Q: The target is a DUF7644 domain-containing protein, possibly just one domain of it: MNKFKKWFNKKILGNINSVYKVTYKYTTQSGREEDLVIRVIESNTVKAKYKADDLVMSKIAYKDNIKFVNIREE

The starting nanobody, numbered sequentially along its chain, is: QVQLQESGGGLVQPGGSLRLSCAASGLITDSNWMSWYRQAPGKERELVATTFSGDGEPQYADSVKGRFTISRDNAKNTVSLQMNSLKPEDTAVYYCNLEDLEGSSSIEYWGQGTQVTVSS

Computed backbone of the complex, before any changes:
């Protein structure tokens, strides 16, 4: 069973935890604006936003231009 | 930071073939999806083919089944799309996509795109 299927199965088995899609917008080095999408499993929007923000800080080099756009439960 | 670089696009006559490549650089996990999307003018971006870094068969859009083949080299973090029997309706900008899974999260990265034009 692949990790993506395990992730969905965890959502199905844990009714209080949901997959949240968190979208940011950033400007590339070439000046192009692009979306950055992160998905997290959490119990509420606030925790999901914090987890996504932490991942952005750890993985994205050009943080100066990154802006939160929205978060929604999937 | 992870970056994706596509190559292999171009102009080809109907019935021809092209091979697209995408190299991922940076630190990624051993659990990730690499995919090809395409977007024609005035249309929404659509999934063409996707493959996981582990076990499983690739998945394809119905419109390309039997004509396109996705393959990957996990050691080099490179994905390719062999495109055979090309049609004018395959004309689009093709984008490489990486979804890197880490713990209970995933992060999605996009390449800049490569133009494929199928025309007489």
């Amino acid at each position: 069973m692949n990790k993506f299927k395990k992730w969905f199965n965890k959502k199905i088995l844990g009714n209080i935890n949901s997959v949240y899609k968190v979208t940011y917008k950033y400007t590339t080095q070439s000046g192009r604006e692009e979306d950055l999408v992160i998905r997290v499993i959490e119990s509420n929007t606030v925790k999901a936003k914090y987890k996504a923000d932490d991942l952005v800080m750890s993985k994205i080099a050009y943080k100066d231009n990154i802006k939160f756009v929205n978060i929604r439960e999937e | 930071q992870v970056q994706l670089q596509e190559s292999g696009g171009g102009l080809v006559q109907p019935g021809g073939s092209l091979r697209l490549s995408c190299a991922a650089s940076g630190l990624i996990t051993d659990s990730n999806w690499m995919s090809w999307y395409r977007q024609a003018p005035g249309k929404e971006r659509e999934l063409v083919a996707t493959t996981f870094s582990g076990d499983g068969e690739p998945q394809y859009a119905d419109s390309v089944k039997g004509r396109f083949t996705i393959s990957r080299d996990n050691a080099k973090n490179t994905v390719s799309l062999q495109m055979n029997s090309l049609k004018p309706e395959d004309t689009a900008v093709y984008y490489c996509n990486l979804e890197d899974l880490e713990g209970s999260s995933s992060i999605e990265y996009w390449g800049q795109g490569t133009q494929v034009t199928v025309s007489s």

A: All structures and binding effects here are computational estimates, which only experiments could confirm.

Q: What does E108R do in the nanobody's CDR3?

A: Predicted binding is reduced. The binder's Glu108 makes a backbone hydrogen bond with the target's Val37, but the arginine design has no reliable placement. A positive charge may be unwelcome near the target's Arg39.

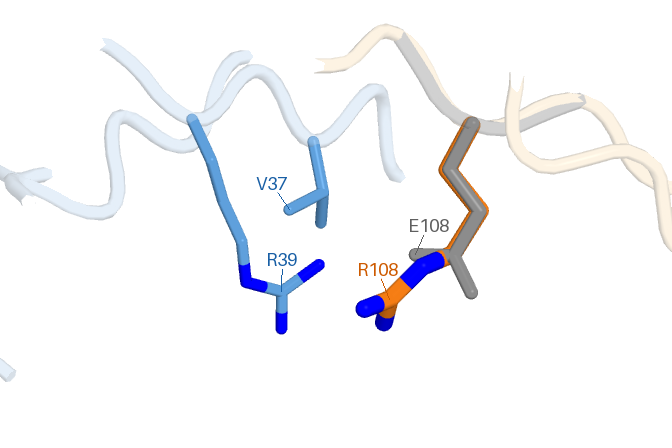
E108R laid onto the template's pose near Val37 and Arg39, with the old side chain gray, the new one orange and target residues blue. Dashes in these pictures mark polar contacts in a single prediction; the text goes by what most predictions agree on, which may be fewer bonds.

Q: What about S105N?

A: It reduces predicted binding. Ser105 rests against the target's Val40, and with asparagine the pose becomes uncertain. A polar amide probably suits that hydrophobic neighbor poorly.

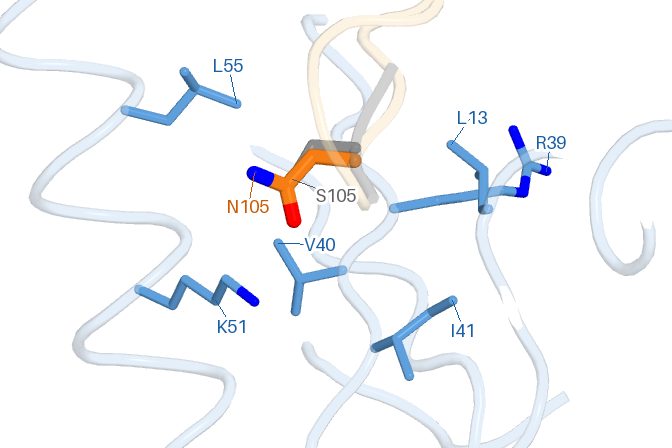
S105N, with target residues including Val40 and Leu55.

Q: And I107Y?

A: Predicted binding drops. Ile107 nestles against the target's Leu36 and Ile38, whereas the tyrosine design finds no convincing fit. The ring may be too bulky for this aliphatic patch.

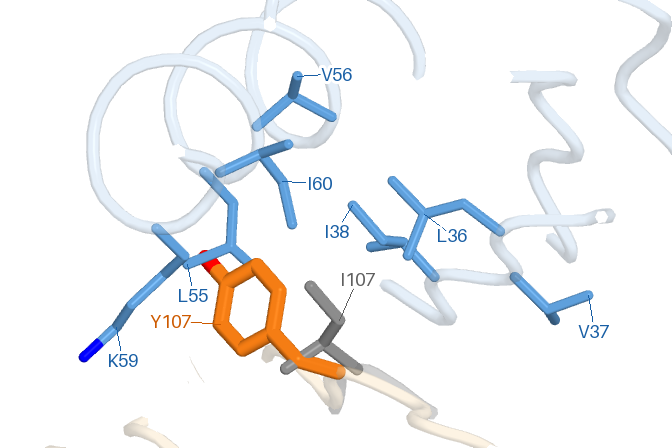
I107Y overlaid on the template's pose, near the target's Leu36 and Ile38.

Q: How does S106R fare?

A: Predicted binding is reduced, and the complex cannot be modelled with confidence. Ser106 pairs its backbone with the target's Arg39, in a strand. Arginine could crowd that pairing, and it brings a like charge.

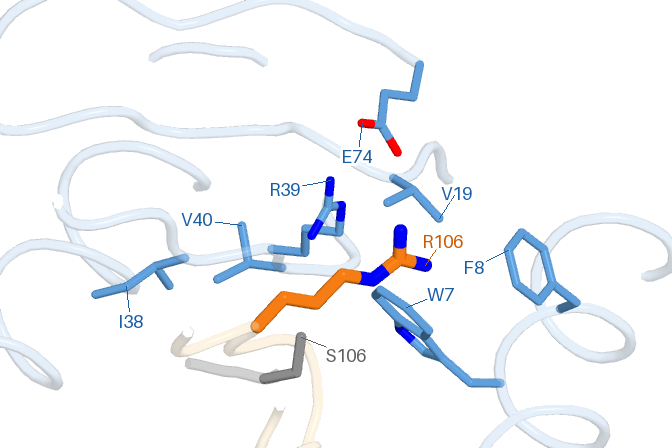
S106R overlaid on the template's pose, near the target's Trp7 and Arg39.

Q: Suppose S104R and S105G come together?

A: The pair reduces predicted binding. Ser104 hydrogen-bonds to the target's Ile41 backbone and to Lys51, while Ser105 touches Val40; afterward no dependable pose remains. Arginine might repel Lys51 and glycine might loosen the loop, but their effects cannot be separated.

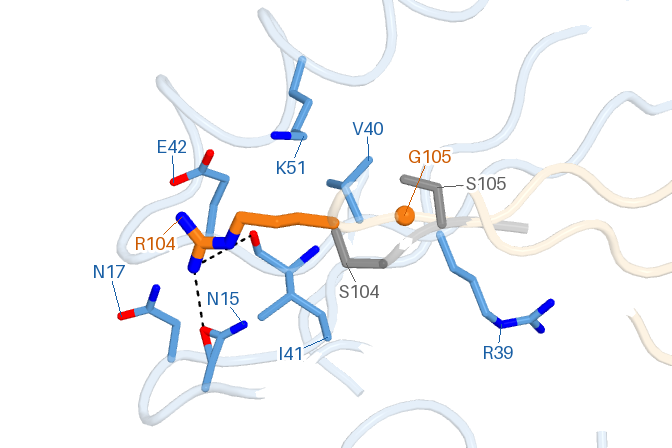
S104R and S105G, with the target's Val40, Ile41 and Lys51.

Q: What happens with I107K?

A: The result is reduced predicted binding, with an unresolved pose. Like tyrosine, lysine puts a polar tip where isoleucine meets the target's Leu36 and Ile38, suggesting a preference for compact hydrocarbon.

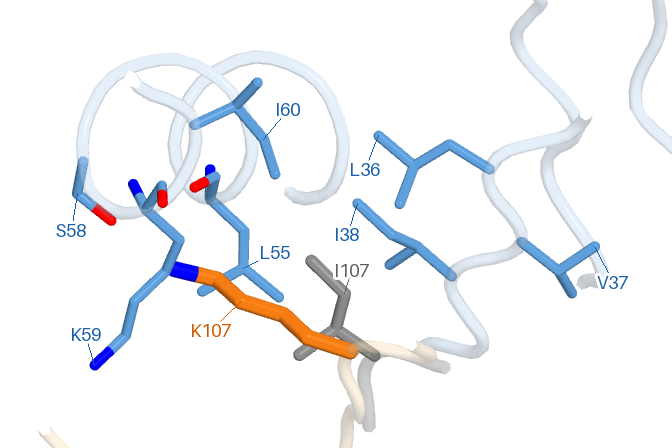
I107K overlaid on the template's pose, near the target's Leu36, Ile38 and Lys59.

Q: And S106Y?

A: Predicted binding falls. The backbone pairing with the target's Arg39 gives way to an uncertain arrangement. Tyrosine is uncharged, so size may be the problem it shares with arginine.

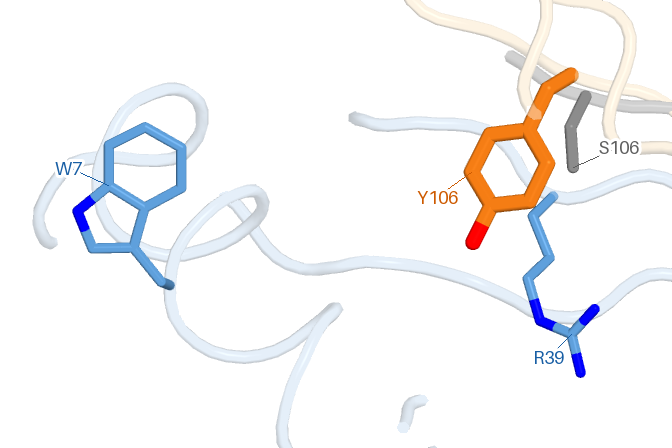
S106Y, with the target's Trp7 and Arg39.

Q: What about the smaller S106N?

A: This also reduces predicted binding and leaves no trustworthy pose. Even a modest amide may be too much where serine lies along the target's Arg39.

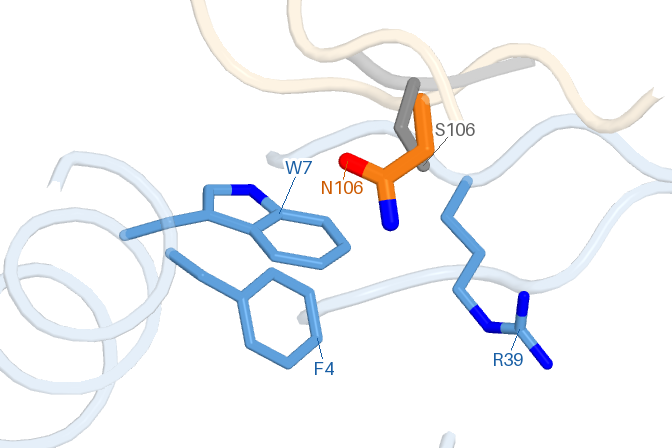
S106N overlaid on the template's pose, near the target's Phe4, Trp7 and Arg39.

Q: What do E99V and E108Y do together?

A: Predicted binding is reduced. Glu99 grazes the target's Arg39 and Glu108 pairs with Val37, but the new design cannot be placed reliably. Removing two acids may hurt against this basic surface, though neither edit can be singled out.

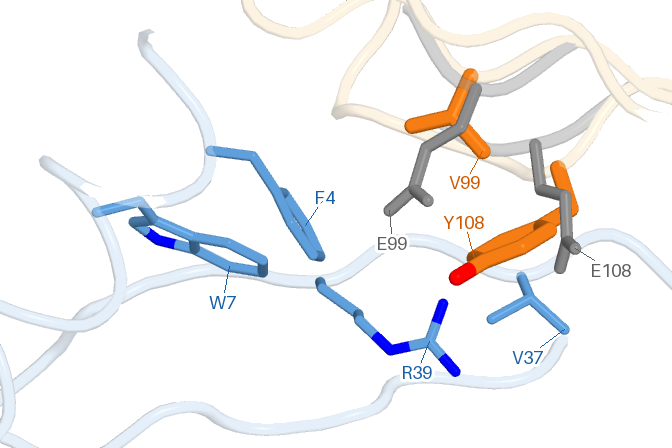
E99V and E108Y overlaid on the template's pose, near the target's Val37 and Arg39.

Q: How about S105W?

A: Predicted binding is improved, and this design becomes the template. Where serine meets only the target's Val40, tryptophan also reaches Leu55 and Lys59 on a helix. The pose moves and the binder's Glu102 loses its salt bridge with Lys59, but the broader hydrophobic contact, which asparagine cannot offer, seems to outweigh that.

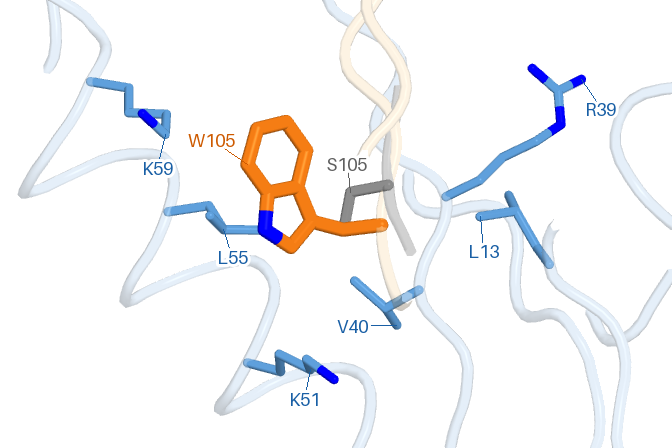
S105W, with the target's Val40, Leu55 and Lys59.

Q: What does W33G do in CDR1?

A: It greatly reduces predicted binding. Trp33 only brushes the target's Phe4 and Lys5 in this template, yet with glycine the pose is in doubt. Such light contacts do not explain the loss.

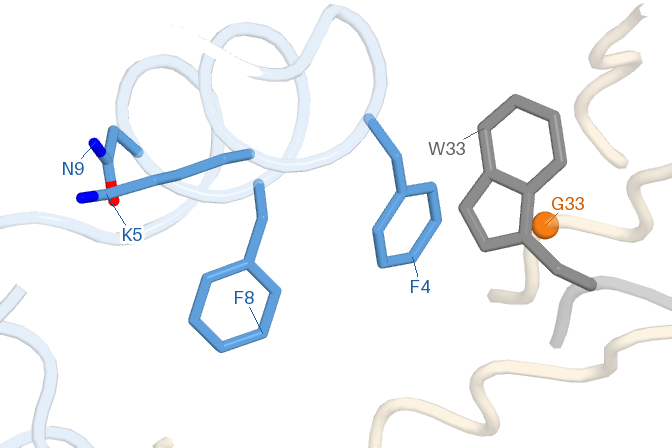
W33G, with target residues including Phe4 and Lys5.

Q: And S104A, back in CDR3?

A: Predicted binding is sharply reduced, with no credible pose. Alanine could still pair its backbone with the target's Ile41, but it lacks the hydroxyl that serine offers Lys51. That group probably matters here.

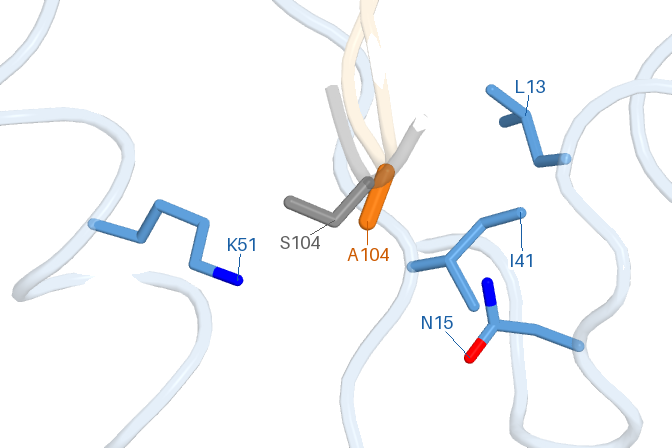
S104A, with the target's Ile41 and Lys51.

Q: What comes of Y109A?

A: A large reduction in predicted binding. Tyr109 has only glancing contact with the target's Ile60, but the alanine design lacks a settled position. The ring may support the binder's own loop, since that contact alone seems too small to account for it.

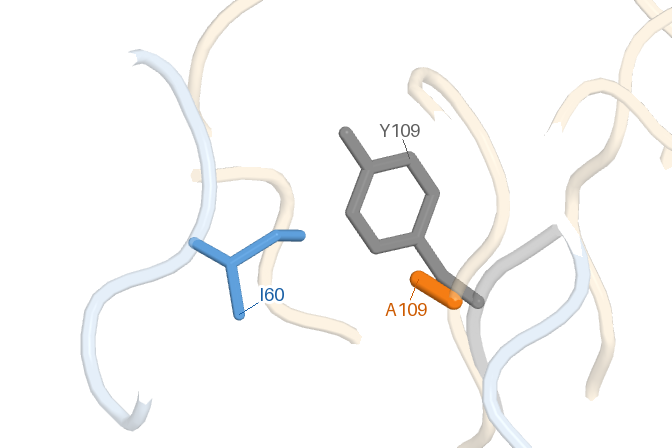
Y109A overlaid on the template's pose, near the target's Ile60.

Q: What about L101D with S104T?

A: Together they improve predicted binding, and both enter the template. Leu101 has no consistent partner, whereas Asp101 lies against the target's Lys5 and forms a salt bridge with it. Thr104 keeps the backbone bond to Ile41, though not the bond to Lys51. The binder's Thr50 also gains a hydrogen bond to the target's Asn2, and its Gln59 meets Phe4. This comparison cannot divide the credit between the edits.

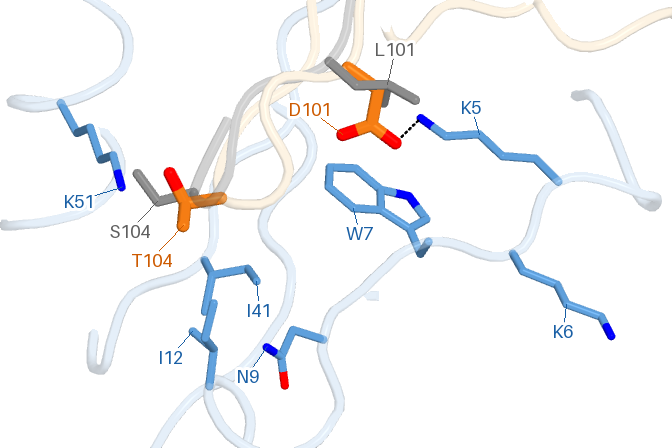
L101D and S104T, with the target's Lys5, Ile41 and Lys51.

Q: What if D101L restores the leucine while Thr104 stays?

A: Predicted binding is reduced, so Asp101 is kept. Leucine trades the salt bridge with the target's Lys5 for contacts with Asn9, Ile12 and Leu13. In the shifted pose Thr104 bonds to Lys51, but the binder's Leu47 and Thr50 let go of Phe4 and Asn2. This isolates aspartate's benefit, which is probably electrostatic.

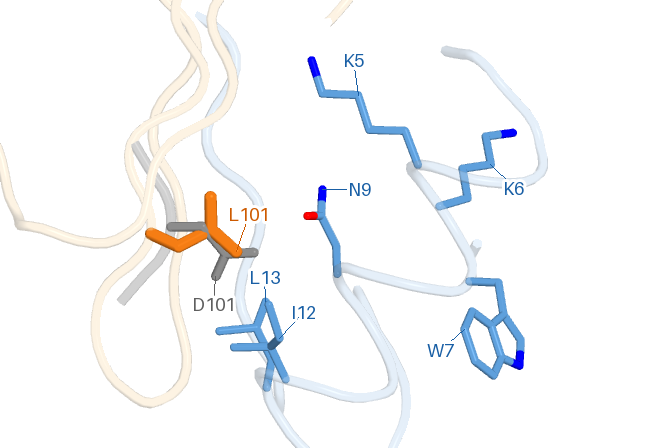
D101L, with the target's Lys5, Asn9, Ile12 and Leu13.

Q: And D101I with I107V?

A: Predicted binding is strongly reduced, and the pose becomes unreliable. Isoleucine cannot form Asp101's salt bridge with the target's Lys5, and valine shortens a side chain now resting on Ile38 and Lys59. Either or both could be responsible.

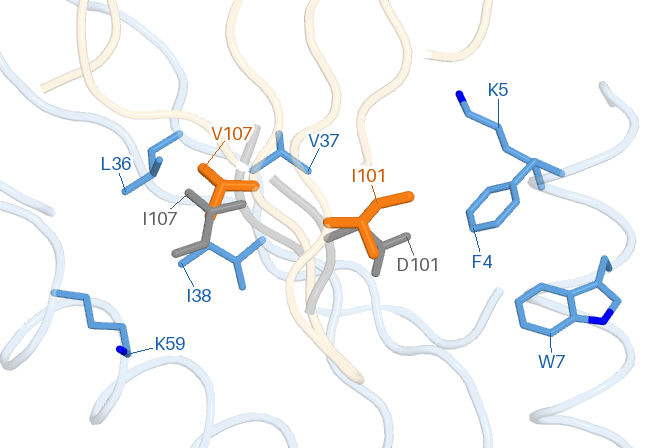
D101I and I107V, with the target's Lys5, Ile38 and Lys59.

Q: What does W33G do on the current template?

A: Here it improves predicted binding and is carried forward. Trp33 leans on the target's Lys5, while glycine makes no lasting contact. The nanobody repositions: its Leu47 and Thr50 lose contacts with the target's Asn2 and Phe4, but its Tyr95 meets Arg32, Glu99 meets Lys3, and Trp110 hydrogen-bonds to Glu34. Removing the ring may permit this arrangement. Since the same edit hurts before Asp101 and Thr104 are present, its effect appears to depend on them.

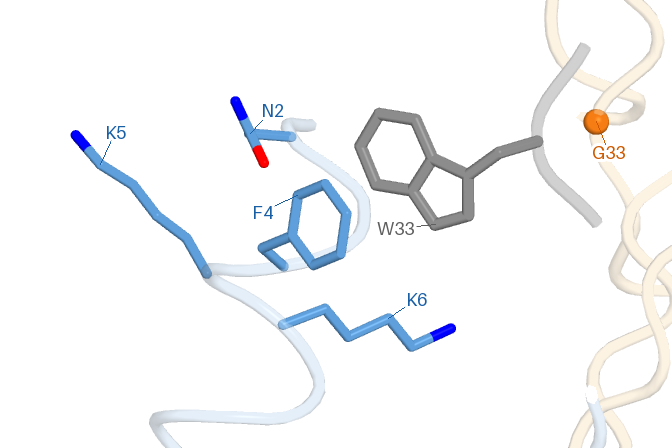
W33G, with the target's Asn2, Phe4, Lys5 and Lys6.

Q: Which design is best overall?

A: The one combining W33G, L101D, S104T and S105W. Its predicted binding is greatly improved over the start, with moderate confidence in the modelled interface.

Its sequence is: QVQLQESGGGLVQPGGSLRLSCAASGLITDSNGMSWYRQAPGKERELVATTFSGDGEPQYADSVKGRFTISRDNAKNTVSLQMNSLKPEDTAVYYCNLEDDEGTWSIEYWGQGTQVTVSS

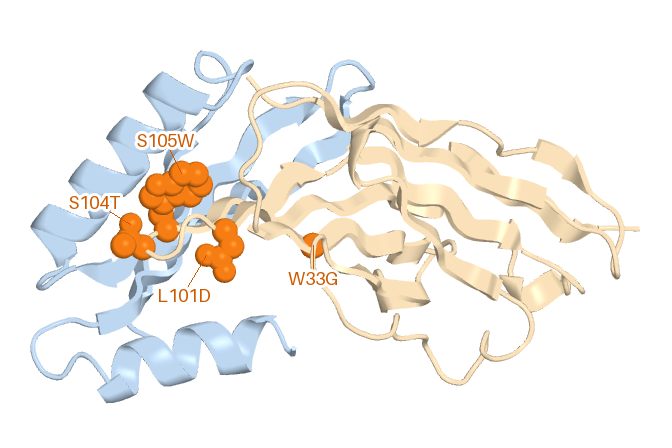
The whole final complex, with the target pale blue, the binder pale orange and side chains that differ from the start as orange spheres.

Q: What does this target want from a binder?

A: The predictions favor a CDR3 that lies along a target strand, with binder positions 104, 106 and 108 pairing their backbones with Ile41, Arg39 and Val37. Position 104 suits a small hydroxyl side chain near Lys51, and 106 suits serine beside Trp7. Hydrophobic packing comes from the binder's Trp105 on Val40, Leu55 and Lys59, its Ile107 on Ile38 and Lys59, and its Tyr109 on Ile60.

They also favor acids facing the target's lysines: in the final model, Glu99 pairs with Lys3 and Asp101 with Lys6. Framework residues extend the interface to the target's Arg32 and Glu34, and glycine at binder position 33 helps only with the later CDR3.

The changes to avoid, by these predictions, are arginine at 108, larger side chains at 106, tyrosine or lysine at 107, asparagine at 105, alanine at 104 or 109, and a hydrophobic replacement for Asp101.